Mutations in a minibinder against an HD domain-containing protein

The target was an HD domain-containing protein from a Planctomycetota bacterium.

Target sequence: MESNQQNPQANEMANELAIELATELALNFHRGQRDADGDPYILHLMRVMLKCHSTSAKQAGLLHDILEDTSATEDDLIQAGICPNVTQSVKRLTRFAHIDYADYILALAEDPIAKEVKIADLEDNYAIGRVKYRSEHRLEDARRLERYILSHRFLSGHLQRTEYIEAMRLVGLA

Starting binder sequence: SAEEAARKQLKSLEDSYDAGDSKDNLEAAAFLTKVVLRKAKRKAEKDGDGKLAEAVKEFEKRYDKYFKKINS

Here is the predicted structure of the unmutated complex.
């Protein structure tokens, strides 16, 4: 059974509505949350979405912290009409505290949607023009930045898998 | 209400621009505002709410003014 795929205006409207649905969910569940700079957290999610290209990646970008940082559940996404592939990518983007960060990155790298979102997320998290220096957290922030740079290079194809694993192991030696 | 939510989001965008927020933040806020206005417009059409429809028209004029400023 084949669907008729070619109605450009209907496809464009469906894509816009899907992004608007994800935006509404993110706005509702992240209400009141702020980033380290004091800006509403929704602005980070919007910037990540704007860096993504596919409609699926844009939706996953808006929702990528919703399971980790809010009361939202997978069932909430399903009931709201978020399609299964986006919901799966959001799950892959969710890191449980006990999971090693390099293992988390290696696993999500197998999902093209999650990979695109994480690259955008890493770029936003260390944008020099917005990230504030926190002297009372300098060692913690420096270690975080090292992980972000290495993970971005791996996900972007500028660092091979075995090189990434070794580099991350060395960062973890303390 | 939809009118109140749209008014609040639009004012937030206007205030951020007037305060000199970063271009990245302004672009993100503008996109969010457009989404909120589109939702309010669809609700006005679905419900036949003439009051909301008129409010959204005014909000769209204000939005267009700031969108041009942000992208100039």

All structures and binding outcomes described here were computed by a model, and none was measured.

1. The binder mutation R42I ranked worse than the starting design, which remained the running best. R42, on the binder's second helix, had formed a salt bridge with target E20, whereas the short, uncharged isoleucine made no lasting contact. The position probably needed reach and positive charge.

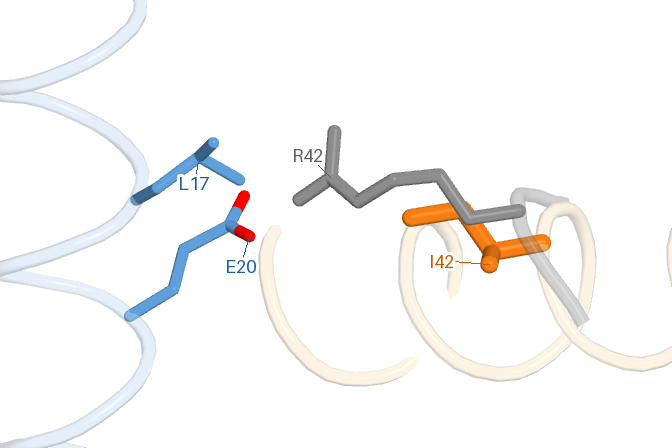
R42I near target L17 and E20, with the old side chain in gray, the new one in orange and target residues in blue. Here and below, any dashes link polar atoms that lie close in one sampled model; some don't hold up in repeat predictions, and the text doesn't count them.

2. F31V/V35K ranked far worse. Binder F31 had rested against target I19, M46, M49 and L50, and V35 against target E20 and T23, but the candidate could not be placed reliably. A long, charged lysine may have fitted poorly in the valine's place, although neither mutation was tested alone.

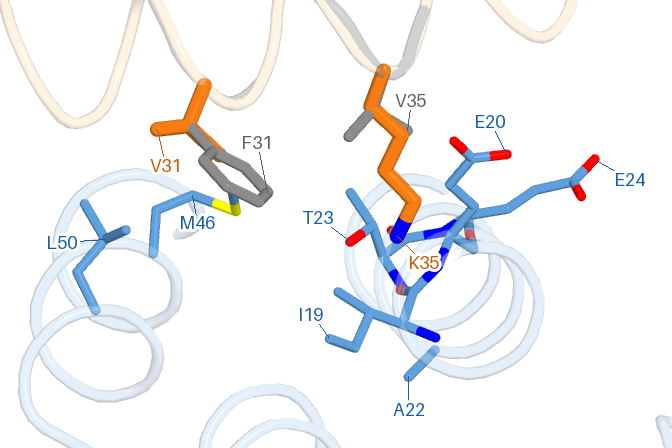
F31V/V35K laid onto the earlier design's pose, with target I19, E20, A22, T23, E24, M46 and L50.

3. With N25F, the design was far less likely to bind, by the model. The asparagine had hydrogen-bonded to target D39 and R47, while phenylalanine merely lay against target D39 and L43. Further along the helix, binder L32, V35 and K39 also lost contacts, suggesting that the ring disturbed the helix's seating.

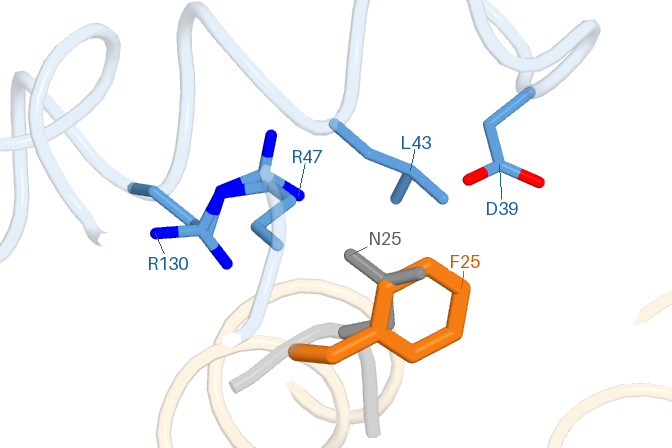
N25F beside target D39, L43, R47 and R130.

4. R38Y ranked worse. Arginine had formed salt bridges with target E16 and E20, which tyrosine only grazed. Either the lost charge or a bulky ring beside these glutamates could have been responsible, so the result did not establish a need for arginine.

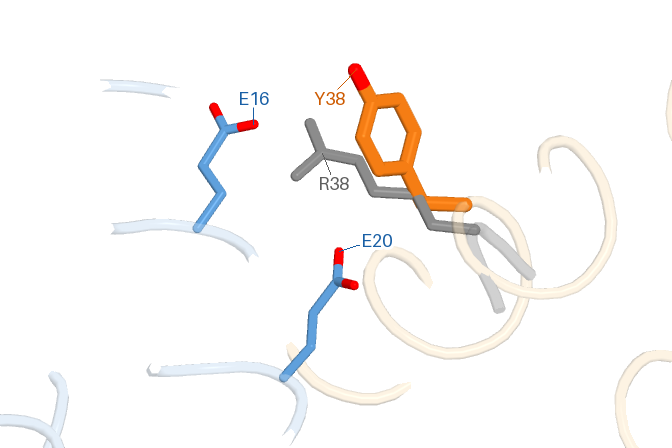
R38Y beside target E16 and E20.

5. The A28F candidate ranked far worse. The alanine's methyl group had sat against target M46, and with phenylalanine the model found no dependable arrangement of the complex. The helix probably approached the target too closely here to admit a ring.

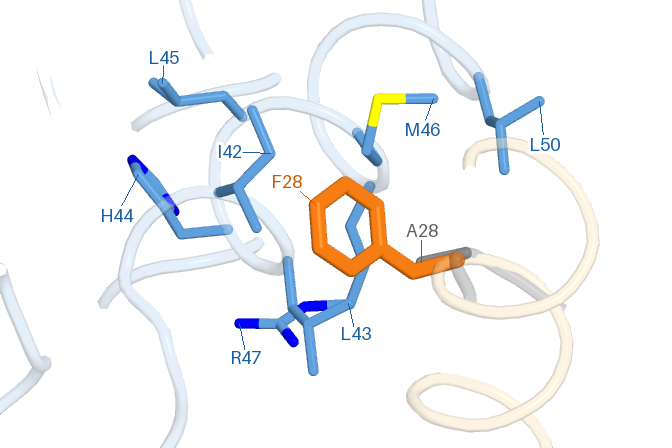
A28F laid onto the earlier design's pose, with target residues including L43, M46, R47 and L50.

6. E27Q/L32F ranked far worse. Binder position 27 only brushed target L50 before and after. Binder L32 had nestled against target L27 and I42, whereas phenylalanine met target T23, L27 and M46, and binder K39 lost its packing against target E24. The contacts pointed to a poorly shaped side chain at position 32, without excluding an effect of E27Q.

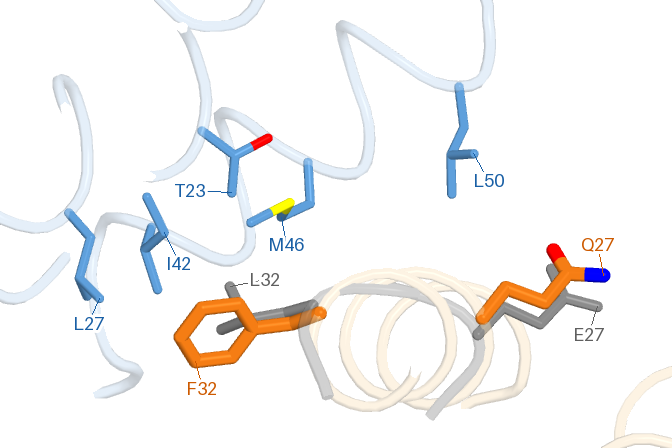
E27Q/L32F with target T23, L27, I42, M46 and L50.

7. A28I made binding far less likely, by the model. Replacing the alanine next to target M46 again left the binder without a reliable placement. Isoleucine is hydrophobic but smaller than phenylalanine, so even moderate bulk appeared to exceed the available space.

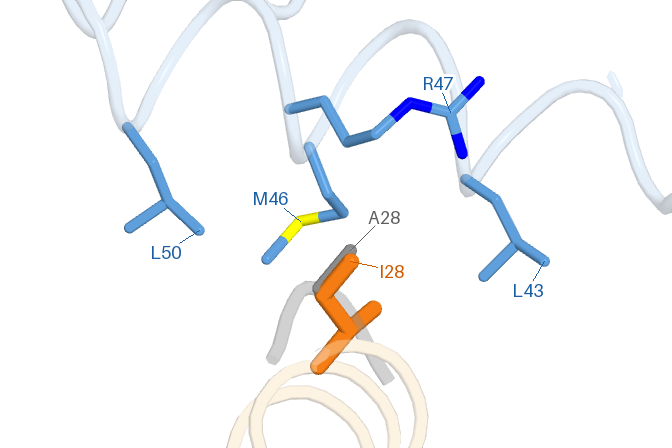
A28I with target L43, M46, R47 and L50.

8. D24F/A29P ranked about the same and was not carried forward. Binder D24 had lightly touched target R47 and R130, and phenylalanine made no persistent contact; position 29 stayed at the fringe of target L43. Binder N25 lost its hydrogen bonds to target D39 and R47, and F31 lost contact with target I19. Given these losses and proline's tendency to disrupt helices, the contacts did not explain the neutral outcome.

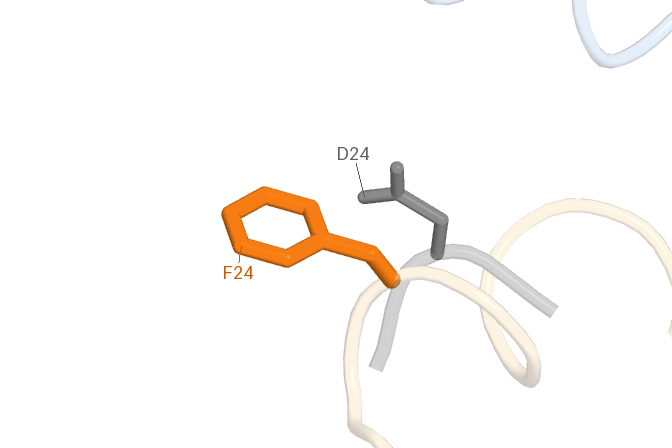
D24F, with the old binder laid onto the new pose and no target residue close enough to draw.

9. N25K/R42N ranked far worse. Lysine replaced the asparagine's hydrogen bonds with a salt bridge to target D39 and contact with target L43. Meanwhile, position 42 lost its bridge to target E20, and binder K39 no longer leaned on target E24. The loss at position 42 echoed R42I, but either mutation could have contributed.

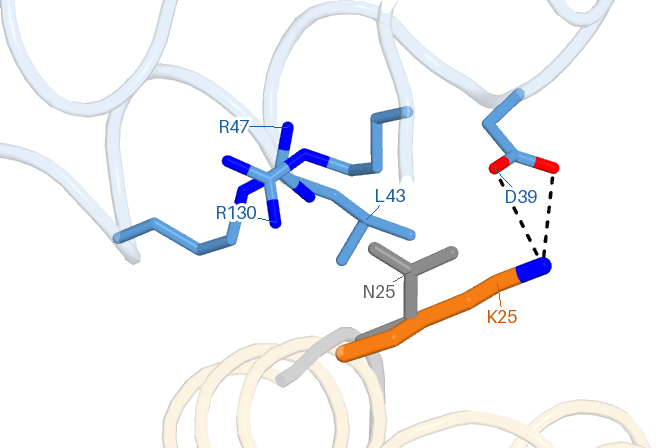
N25K beside target D39, L43, R47 and R130.

10. The model ranked E27L/L32M far worse. Binder position 27 still only skimmed target L50. Methionine kept contact with target L27 but exchanged I42 for M46, while binder N25 lost its hydrogen bond to target D39 and V35 its contact with target T23. A flexible, unbranched chain may have seated the helix less well than leucine, though its effect was not isolated.

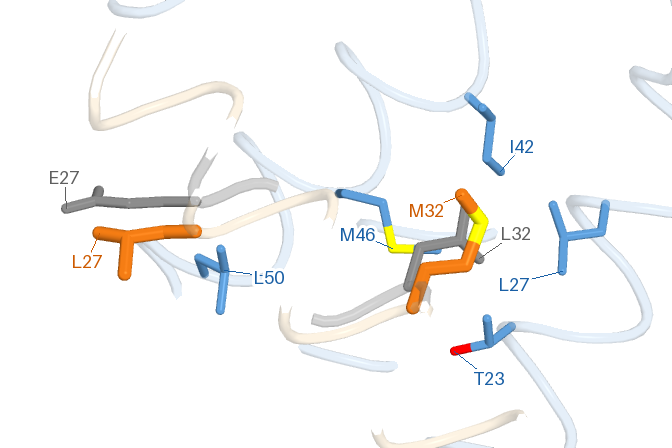
E27L/L32M with target T23, L27, I42, M46 and L50.

11. A28V/L32E ranked far worse. No trustworthy complex emerged, but both mutations had plausible costs. Valine added branching near target M46, and glutamate brought a charge to the position that had faced the hydrophobic target residues L27 and I42.

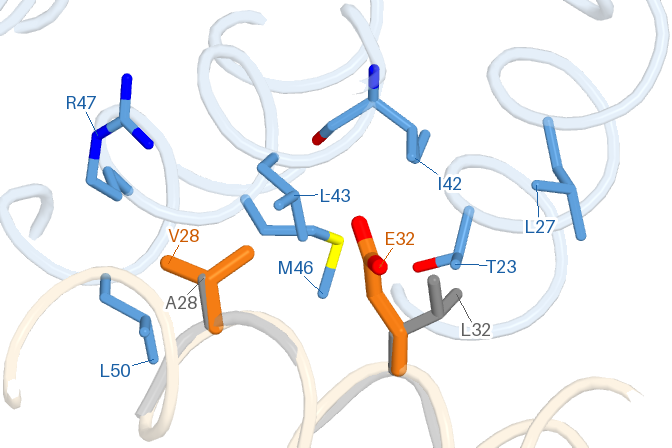
A28V/L32E laid onto the earlier design's pose, with target T23, L27, I42, L43, M46, R47 and L50.

12. S22R/L37I ranked better and became the running best. In the loop before the binder's second helix, S22 had scarcely reached target R130. The longer arginine hydrogen-bonded to the backbone of target G129, although it also lay near the positive charge of R130. Neither residue at position 37 engaged the target consistently, so the new bond was a plausible but unproven source of the gain.

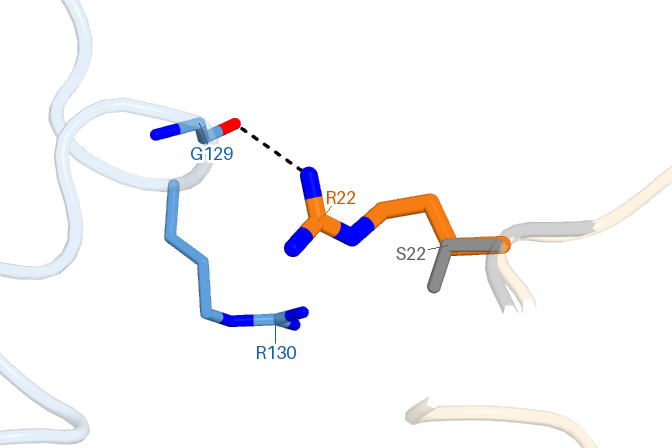
S22R beside target G129 and R130.

13. L32G ranked far worse than the new running best. There, leucine had fitted against target L27, I42 and M46, whereas glycine retained only a faint contact with M46. Binder F31 gained contact with target T23, which did not compensate. Removing the side chain probably left the hydrophobic patch uncovered and may also have loosened the helix.

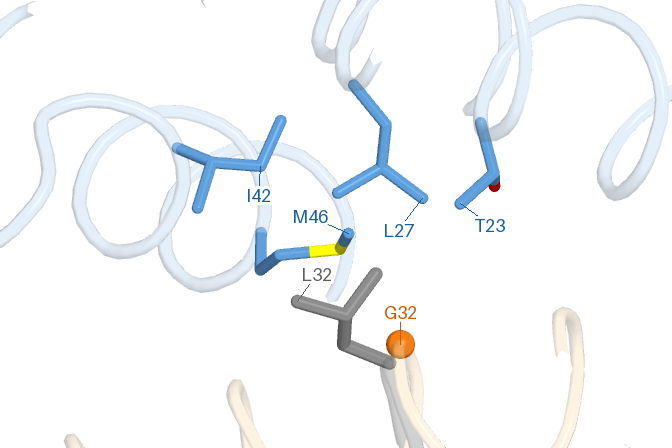
L32G with target T23, L27, I42 and M46.

14. V35I/R38G was more likely to bind, by the model, and both mutations were kept. Isoleucine preserved the valine's contacts with target E20 and T23, while glycine gave up the salt bridges to target E16 and E20. Binder N25 gained contact with target L43 and K39 with target E20, while A28 lost contact with target M46. Fuller packing at position 35 or a small resettling of the helix may have helped. Taken with R38Y, this suggested that position 38 could do without its charge, at least alongside I35, but was ill suited to a ring.

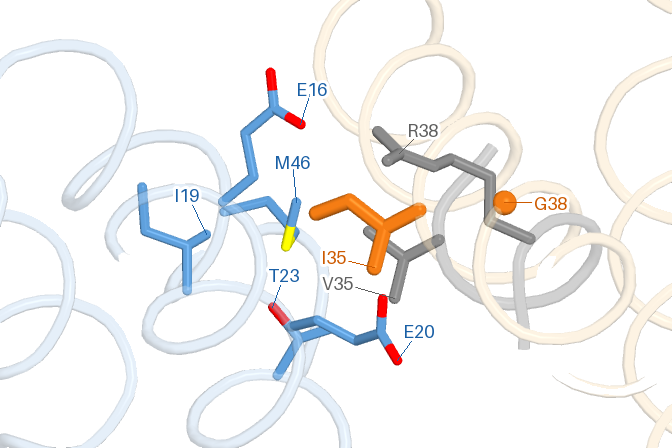
V35I/R38G with target E16, I19, E20, T23 and M46.

15. D24E/L32S ranked far worse. In the running best, binder D24 lay against target R47 and formed a salt bridge with target R130, while L32 covered target L27, I42 and M46. The candidate's placement was uncertain. Since glutamate preserved the charge, the small, polar serine seemed the likelier cause, in keeping with L32G.

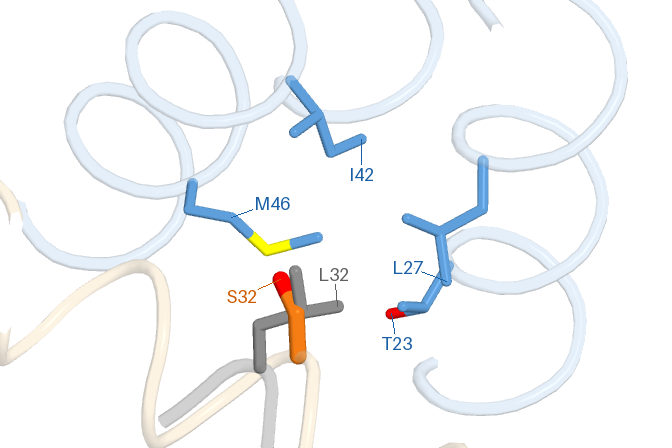
L32S with target T23, L27, I42 and M46.

16. F31A ranked better and was carried forward. Phenylalanine had contacted target M46, M49 and L50, whereas alanine reached only L50, so the contacts alone did not explain the gain. Alanine favors helices, and its small size may have let the binder's helix settle more comfortably. The result also cast suspicion on V35K in the earlier F31V/V35K candidate.

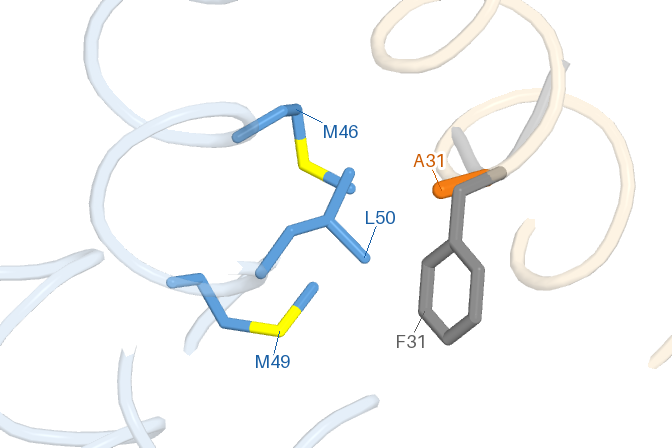
F31A beside target M46, M49 and L50.

17. With R22H/L32F, the design ranked far worse. Histidine stayed against target R130 and hydrogen-bonded to the backbone of target G129, while phenylalanine again traded target I42 for T23. Binder D24 lost its packing against target R47, and N25 lost a hydrogen bond to target R130. The resemblance to E27Q/L32F implicated the ring, although L32F was never tested alone.

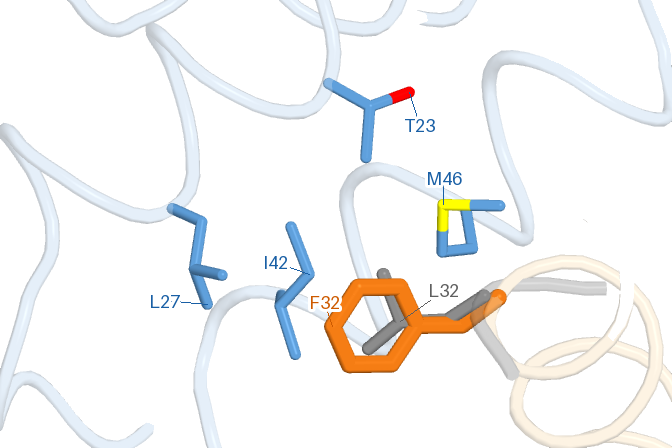
L32F with target T23, L27, I42 and M46.

18. A28F/I35D was far less likely to bind, by the model. Binder A28 had contacted target L43, and I35 target E20 and T23. The candidate adopted a different pose, with phenylalanine against target L67, K91, T94 and F96, and aspartate touching F96 and hydrogen-bonding to the backbone of target A97. Crowding at position 28 and repulsion from target E20 may both have disfavored the original site.

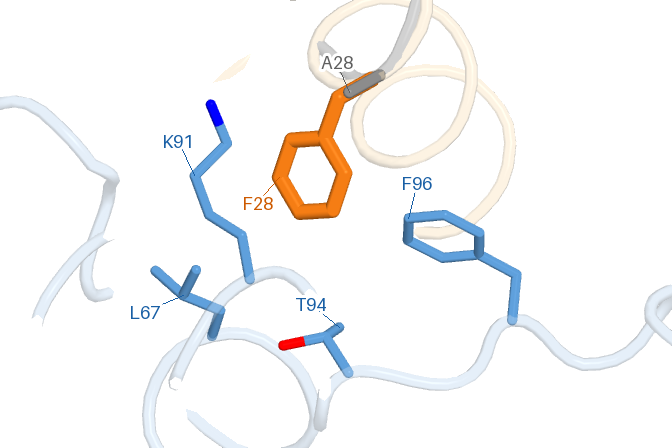
A28F with target L67, K91, T94 and F96, the old binder laid onto the new pose.

The best design overall was candidate 16, which carried S22R/F31A/V35I/L37I/R38G. It ranked far better than the starting design, and its interface was predicted with confidence.

Final binder sequence: SAEEAARKQLKSLEDSYDAGDRKDNLEAAAALTKIVIGKAKRKAEKDGDGKLAEAVKEFEKRYDKYFKKINS

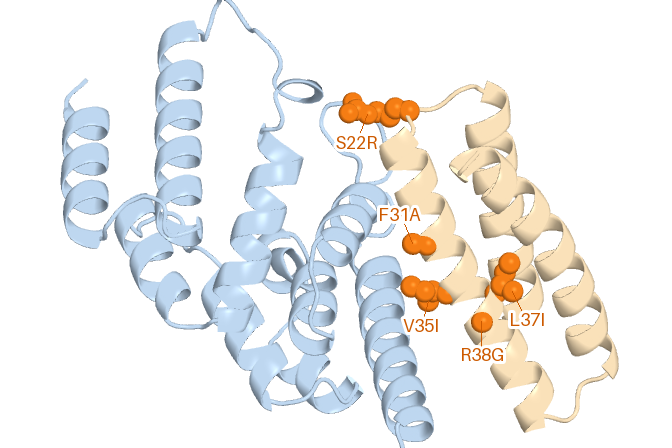
The final complex, with the target in pale blue, the binder in pale orange and side chains that differ from the start as orange spheres.

The predictions favored a binder helix with a compact hydrophobic center. Leucine at position 32 covered target L27, I42 and M46, flanked by alanines at 28 and 31 against target L43 and L50, and by isoleucine at 35 against target E20 and T23. Every candidate that replaced L32 or enlarged A28 ranked far worse, and alanine was preferred to phenylalanine at 31.

Polar side chains were favored on either side of this center. At one end, binder N25 hydrogen-bonded to target D39, R47 and R130, while binder D24 paired with R130 and binder R22 lay against it. At the other, binder K39 and R42 formed salt bridges with target E24 and E20, respectively. The predictions argued against aromatic rings at 25 and 38, against losing the long, positive side chain at 42 and, on the evidence of paired mutations only, against either charge at 35.